The target was the putative beta-lactamase-inhibitor-like PepSY-like domain-containing protein from Dyadobacter.

Target sequence: MKKIIFLAGSLFYSAMAFAQEIHKDEVPSIVLNNFKQKFPKAMDVEWELKNQLYKVEFEIGRKDHEAWINSTGGIVKHKQDITASELPGEVAASISKSYKGYRIDDVEKIESNKKFSYKVELKTLSKEQEVIFDQSGKLVETY

Starting minibinder: QDEANLTPEERLFARMMRMMAQNGGQMTVQEALAQFSPEERDQLEAFMQDDDEMERYMRRMAAQ

In silico complex, binder last:
Amino acid sequence: MKKIIFLAGSLFYSAMAFAQEIHKDEVPSIVLNNFKQKFPKAMDVEWELKNQLYKVEFEIGRKDHEAWINSTGGIVKHKQDITASELPGEVAASISKSYKGYRIDDVEKIESNKKFSYKVELKTLSKEQEVIFDQSGKLVETY
Amino acid sequence: QDEANLTPEERLFARMMRMMAQNGGQMTVQEALAQFSPEERDQLEAFMQDDDEMERYMRRMAAQ
């Protein structure tokens, strides 16, 4: 039963996953204006539409950003690349304690549902691991 | 399966998938989304459009 539900969901998601790149002139004014107000320094802006949610990809200071904005201009989710030095101290401490010998290769700060989390890509010569911490340094997910 | 190990967004998506499956595949995504609050719909749509989240969810469910 679970495998049937999973397989149906996977096929359904694949059919839904087609994003349509759109021009900014096709973005509702409330969405575009709120985006510009929140991210006035955004560069290389690309818009996509799927159903009623606008996904925008952009750069600020050569760092990659993604945001999902609803039809009333509310930011539902925001992802941004950050440096390892920008991690909360508790997250950095958790990595040092639990992942000795790993280097931090990539860090993404995620804001969703008014909470922050940090996706961290960790590597050694032979291993790589992706982990997600909350801002208190508690492990949320690992892959 | 044990939903306690899923994130809140993953639990919400799993609930939507169960709702659609219980209707024999006759319920559309839009009809299923209408059963959720506006905030929940936003979370579901953002989850479904985030390839990283969806890939993690699918890997987690396949491993069970």
């Amino acid at each position: 039963m679970k495998k049937i539900i999973f397989l149906a969901g996977s096929l359904f998601y694949s059919a839904m996953a087609f994003a349509q790149e759109i021009h900014k002139d096709e973005v509702p004014s409330i969405v575009l204006n709120n985006f510009k107000q929140k991210f006035p320094k955004a560069m290389d802006v690309e818009w996509e539409l799927k159903n009623q949610l606008y996904k925008v990809e952009f750069e600020i200071g050569r760092k990659d950003h993604e945001a999902w904005i609803n039809s009333t201009g509310g930011i539902v989710k925001h992802k941004q690349d950050i440096t390892a030095s920008e991690l909360p101290g508790e997250v950095a401490a958790s990595i040092s304690k639990s992942y000795k010998g790993y280097r931090i290769d990539d860090v993404e700060k995620i804001e969703s549902n008014k909470k922050f989390s940090y996706k961290v890509e960790l590597k050694t010569l032979s291993k790589e691991q992706e982990v997600i911490f909350d801002q208190s340094g508690k492990l949320v997910e690992t892959y | 399966q044990d939903e306690a190990n899923l994130t809140p967004e993953e639990r919400l998506f799993a609930r939507m998938m169960r709702m659609m499956a219980q209707n024999g595949g006759q319920m559309t995504v839009q009809e299923a989304l209408a059963q959720f609050s506006p905030e929940e719909r936003d979370q579901l749509e953002a989850f479904m459009q985030d390839d990283d989240e969806m890939e993690r969810y699918m890997r987690r469910m396949a491993a069970q």

All structures and binding outcomes described here were computational estimates, and none was measured.

The first substitution was Q49W, in binder helix 3, where Gln49 lay against target Lys50 and Trp68, hydrogen-bonding to the lysine's backbone and to the tryptophan. If this change were made, the prediction went, binding would probably improve. The pose shifted, and the indole added target Ala19, Glu48, Leu49, Leu53 and Lys55 as neighbours, presumably burying surface that glutamine could not cover. This variant became the template.

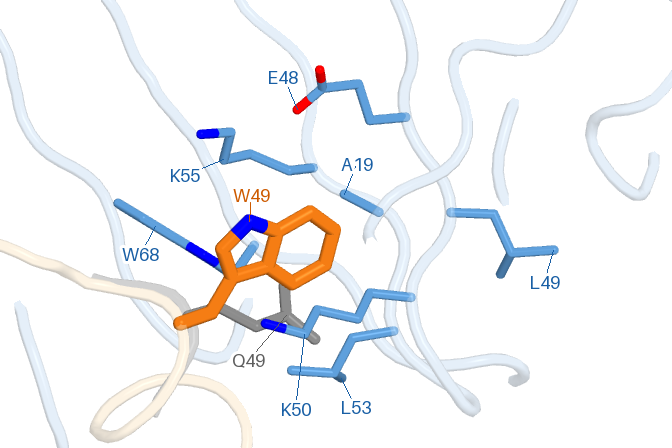
Q49W, with the old side chain gray, the new one orange and target residues, including Lys50, Leu53 and Trp68, blue. The close-ups each come from a single predicted structure, whose polar contacts are dashed; the text counts only contacts that most of the models share.

W49R replaced that indole, while A62Y altered a helix 4 position without a regular target partner. In sum, the pair was a large predicted setback. No reliable binding mode emerged. Arginine may have been unwelcome beside target Lys50 and Lys55, though its effect was not isolated.

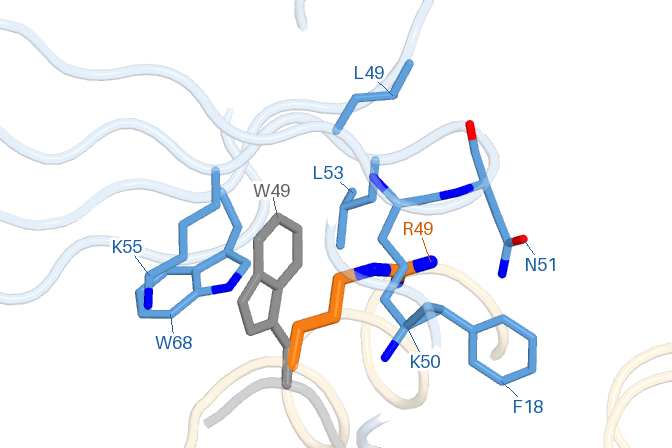
W49R with target Lys50, Leu53, Lys55 and Trp68.

D42E lengthened binder Asp42, which hydrogen-bonded to target Asn70 and rested against Val76. Should the binder carry it, affinity was expected to fall sharply. Yet Glu42 kept both partners, so the contacts did not explain the loss.

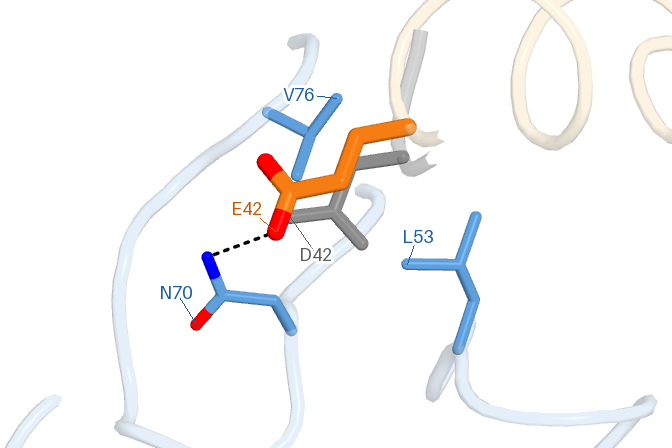
D42E with target Leu53, Asn70 and Val76.

E45D and R56E came together. Binder Glu45 touched target Leu53, while Arg56, in helix 4, paired with target Glu141 and lay across Ile132 and Tyr143. Carrying both, the binder was severely impaired in predicted binding relative to the template. Its placement became uncertain, plausibly because an acid now faced Glu141.

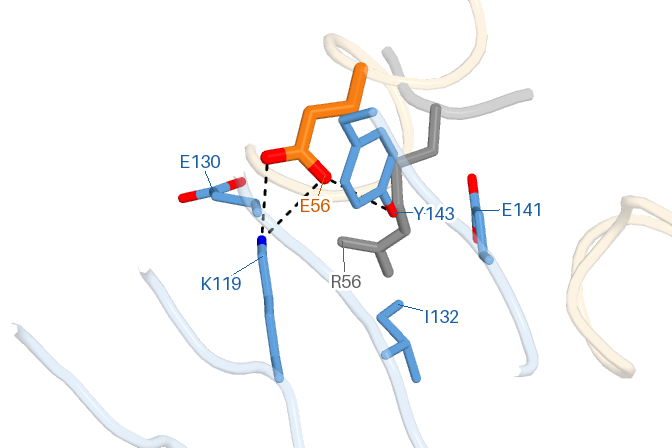
R56E with target Glu130, Ile132, Glu141 and Tyr143.

D42N neutralised the aspartate beside target Asn70, and D50E extended binder Asp50, a loop residue that sat on target Trp68 and bridged Lys77 and Lys79. If both were made, modelled binding would be badly compromised. The complex had no dependable geometry. Either site might have needed aspartate's particular charge and reach.

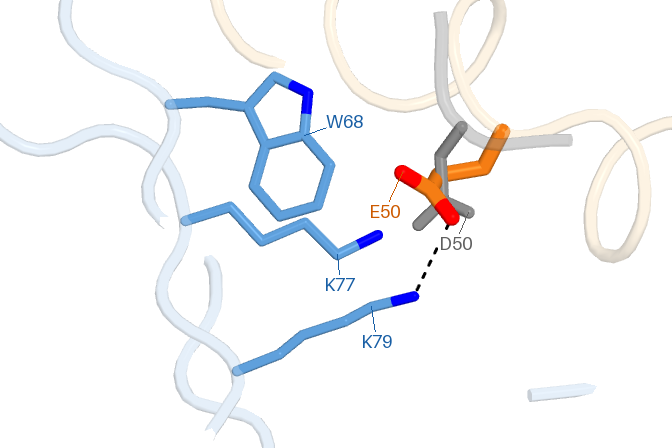
D50E with target Trp68, Lys77 and Lys79.

G25S changed a binder loop residue with no lasting target contact, and E53K reversed the charge of Glu53, a salt-bridge partner of target Lys77. The computed verdict was a major setback. The binder could not be placed with confidence, and repulsion between the lysines was the likelier cause.

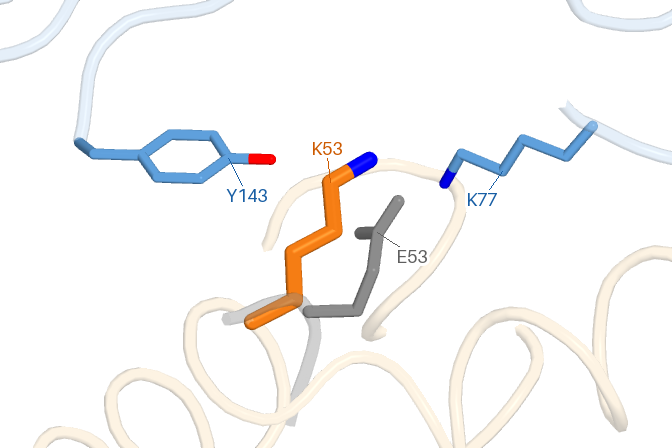
E53K with target Lys77 and Tyr143.

M17G removed a helix 1 side chain that leaned on target Ala8. Should the binder lose it, affinity was predicted to hold roughly steady. Gly17 only grazed target Ala8 and Phe12, suggesting that the methionine mattered little or that new contacts elsewhere compensated. The template kept Met17.

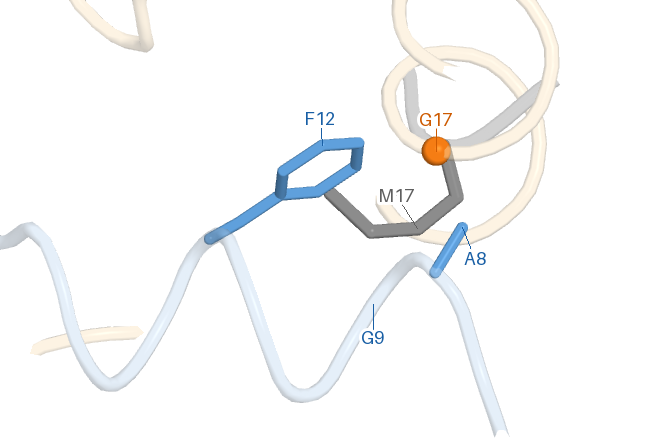
M17G with target Ala8, Gly9 and Phe12.

A46G took away the methyl group that binder Ala46 set against target Trp68. With glycine there, the binder was weaker than the template in predicted binding. Gly46 merely brushed target Leu53 and Lys77. Lost packing and a more flexible helix 3 could both have contributed.

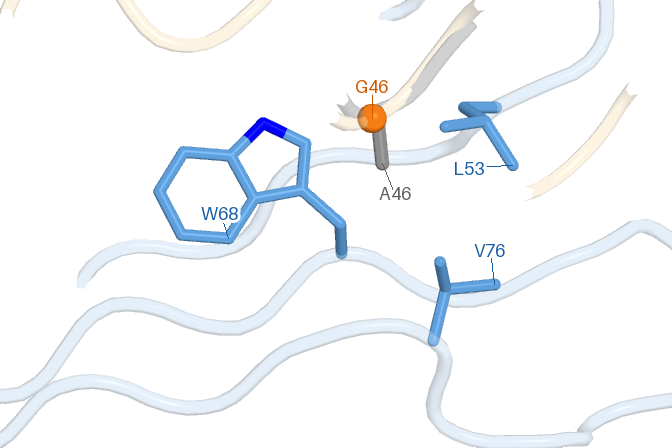
A46G with target Leu53, Trp68 and Val76.

W49I and E53W replaced, respectively, the indole lying on target Leu53 and Trp68 and the acid paired with target Lys77. Were both made, binding was expected to suffer heavily. No trustworthy pose resulted. Isoleucine probably could not span the indole's patch, and tryptophan at 53 could form no salt bridge.

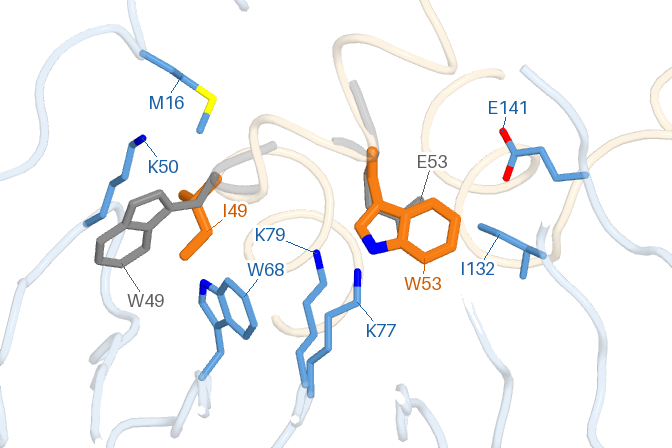
W49I and E53W with target Lys50, Trp68, Lys77 and Lys79.

F13I and E45D altered binder Phe13, which touched target Phe12, and Glu45, which touched target Leu53. Overall, this was a predicted setback. Ile13 still reached Phe12, whereas Asp45 scarcely met target Asn51 and Leu53. The shorter acid was a reasonable suspect, although losing the aromatic ring might also have mattered.

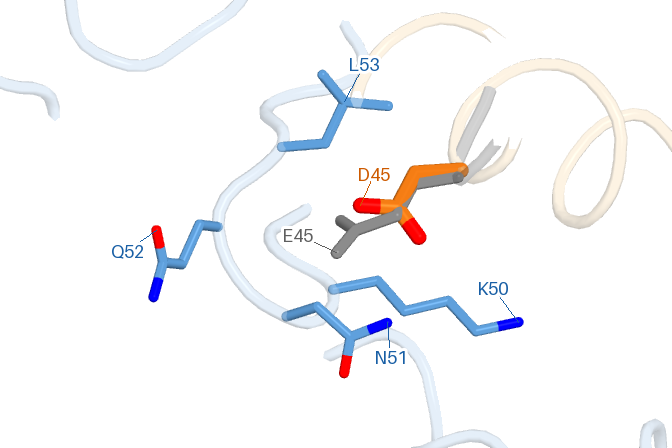
E45D with target Asn51, Gln52 and Leu53.

R60N replaced binder Arg60, which formed a salt bridge with target Glu141. Should the binder carry asparagine, its computed affinity would stay about level. Asn60 hydrogen-bonded to the same glutamate, so a neutral donor seemed sufficient. The substitution was not kept.

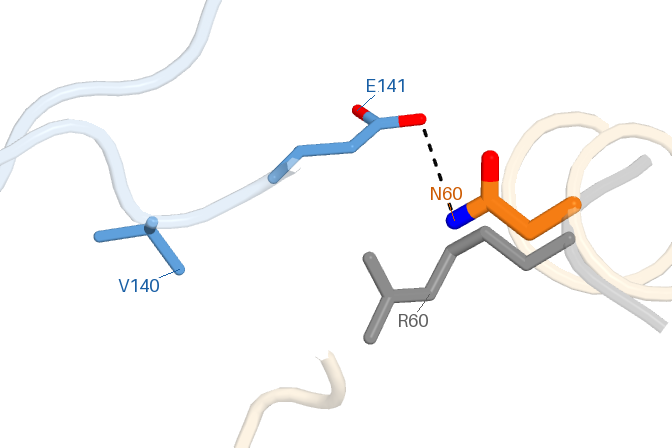
R60N with target Val140 and Glu141.

E39D and A46V both lay in helix 3, where Glu39 had no consistent partner and Ala46 touched target Trp68. Carrying the pair, the binder improved on the template in predicted binding. Val46 kept Trp68 and added target Leu53, Val76 and Lys77, while Asp39 remained unengaged. Better filling at 46 would fit the loss with glycine, though valine was never tested alone. Both substitutions joined Q49W in the template.

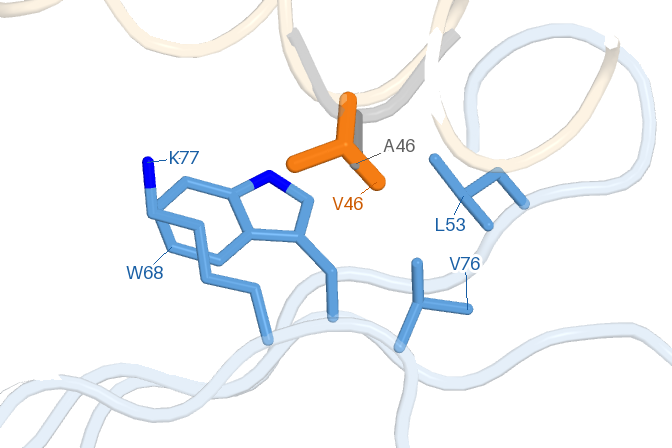
A46V with target Leu53, Trp68, Val76 and Lys77.

M48L changed a methionine resting on target Phe12, and D50V changed the aspartate bridging target Lys77 and Lys79. If these were made, predicted binding would be greatly weakened. No convincing arrangement of the chains was found. Leaving those lysines without Asp50 seemed more damaging than exchanging one hydrophobic residue for another.

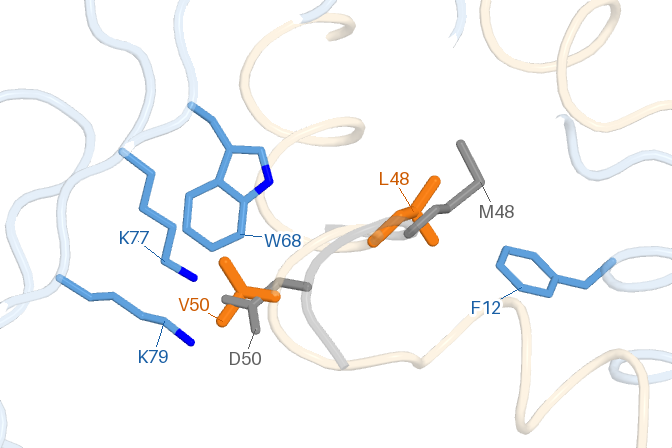
D50V and M48L, superimposed on the template's pose, with target Phe12, Trp68, Lys77 and Lys79.

Q64H altered the binder's C-terminal residue, which made no persistent target contact. The prediction amounted to a neutral change. His64 found no steady partner either. The pose moved and binder Phe13 and Met48 left target Phe12, hinting that those contacts were dispensable. The template stayed as it was.

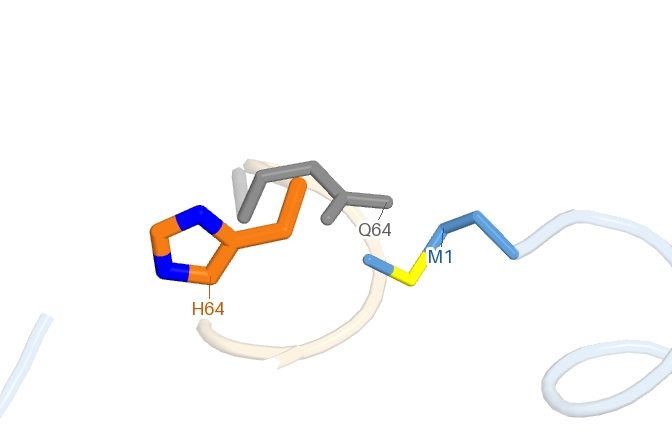
Q64H with target Met1.

D50L and R56E replaced the aspartate paired with target Lys77 and Lys79 and the arginine paired with target Glu141. Should the binder carry both, affinity was predicted to drop steeply. Leu50 retained only target Trp68, Glu56 retained only target Tyr143, and binder Asp52 lost its bridge to Lys79. The remaining packing apparently could not replace the ion pairs.

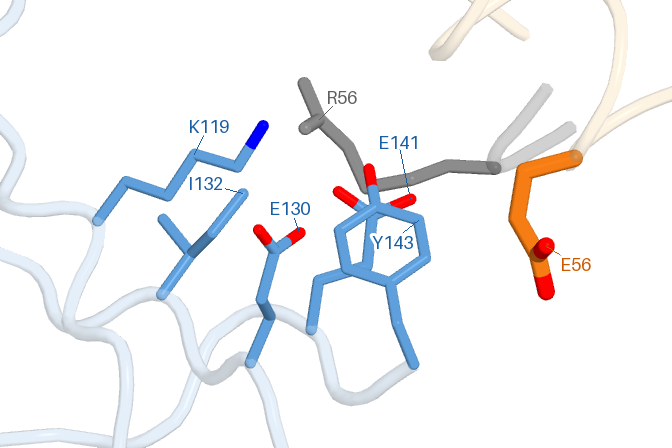
R56E with target Lys119, Glu130, Glu141 and Tyr143.

Q43F and D52R changed binder Gln43, hydrogen-bonded to target Asn113, and Asp52, which bridged target Lys79 and Lys119 near Glu108. Bearing these, the binder fell below the template in modelled binding. Phe43 settled against target Val76 and Asn113, but Arg52 lost the bridges and sat near Lys119, making the charge reversal the more plausible cause.

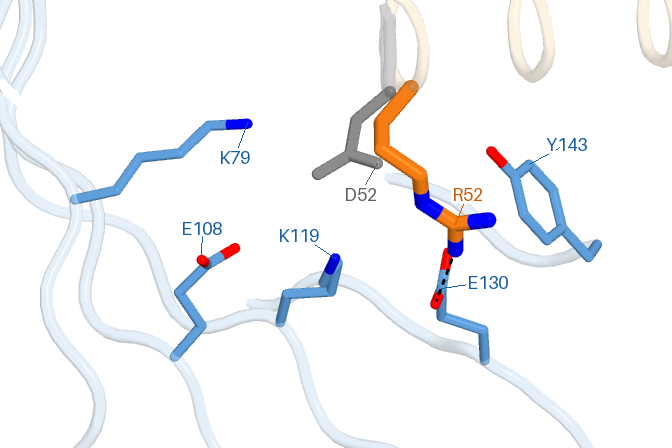
D52R with target Lys79, Glu108 and Lys119.

E10Q and R60K both concerned target Glu141, which lay near the like charge of binder Glu10 and paired with binder Arg60. If both were made, binding was expected to improve. Gln10 now hydrogen-bonded to Glu141, Lys60 preserved the salt bridge, and binder Arg56 gained one with target Glu130. Relief of repulsion was an attractive explanation, but the substitutions were not separated. Both entered the template.

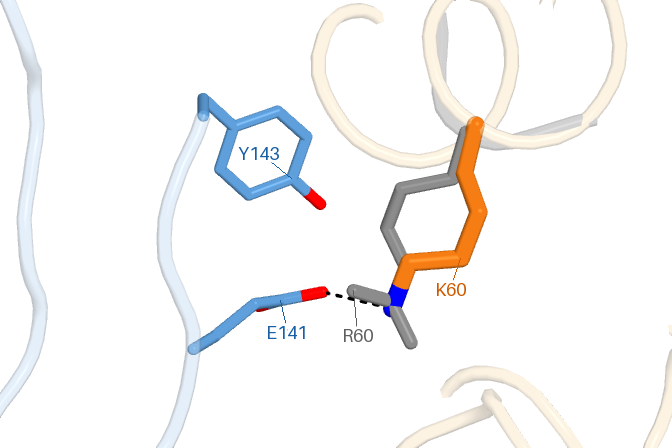
R60K with target Glu141 and Tyr143.

Q43H replaced the glutamine hydrogen-bonded to target Asn113. Should the binder carry histidine, predicted affinity would hardly move. His43 kept that bond and added packing against target Val76, while binder Arg56 lost its bridge to target Glu130, perhaps offsetting any gain. The template retained Gln43.

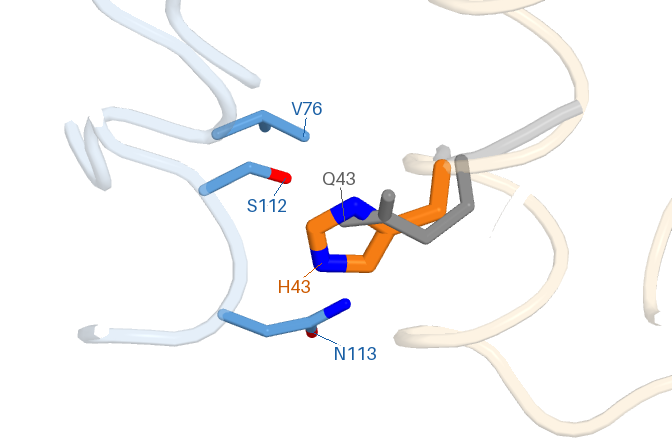
Q43H with target Val76, Ser112 and Asn113.

The best design therefore carried E10Q, E39D, A46V, Q49W and R60K. It was predicted to bind far better than the starting design, through a confidently modelled interface.

Final sequence: QDEANLTPEQRLFARMMRMMAQNGGQMTVQEALAQFSPDERDQLEVFMWDDDEMERYMRKMAAQ

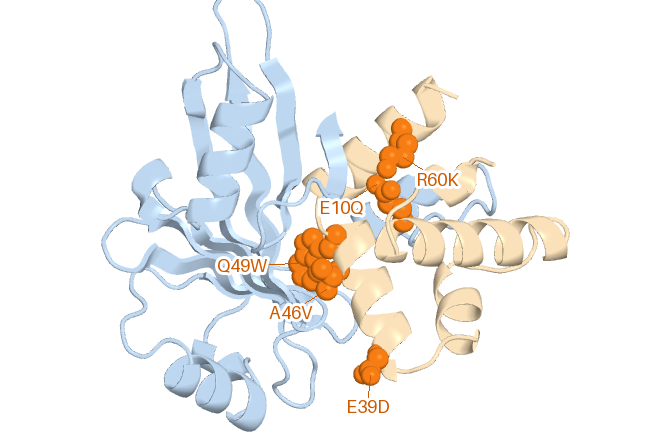
The final complex, with the target pale blue, the binder pale orange and side chains that differ from the start as orange spheres.

The predictions favored a hydrophobic centre on binder helix 3, laid over target Leu53 and Trp68, with a broad aromatic at 49 and a compact aliphatic such as valine at 46. Beside it they favored acids at binder positions 50, 52 and 53, facing the patch formed by target Lys77, Lys79 and Lys119. Toward target Glu130 and Glu141 the preference reversed, to arginine at 56, a neutral amide at 10, and a cation or hydrogen-bond donor at 60. Several of these preferences rested on paired substitutions and were correspondingly less certain.

Binder positions 17 and 64 tolerated the changes tried, and 43 accepted histidine. The predictions argued against glycine at 46 and glutamate at 42, and against variants that shortened Glu45, gave up Trp49, replaced Asp50 or reversed the charge at 52, 53 or 56.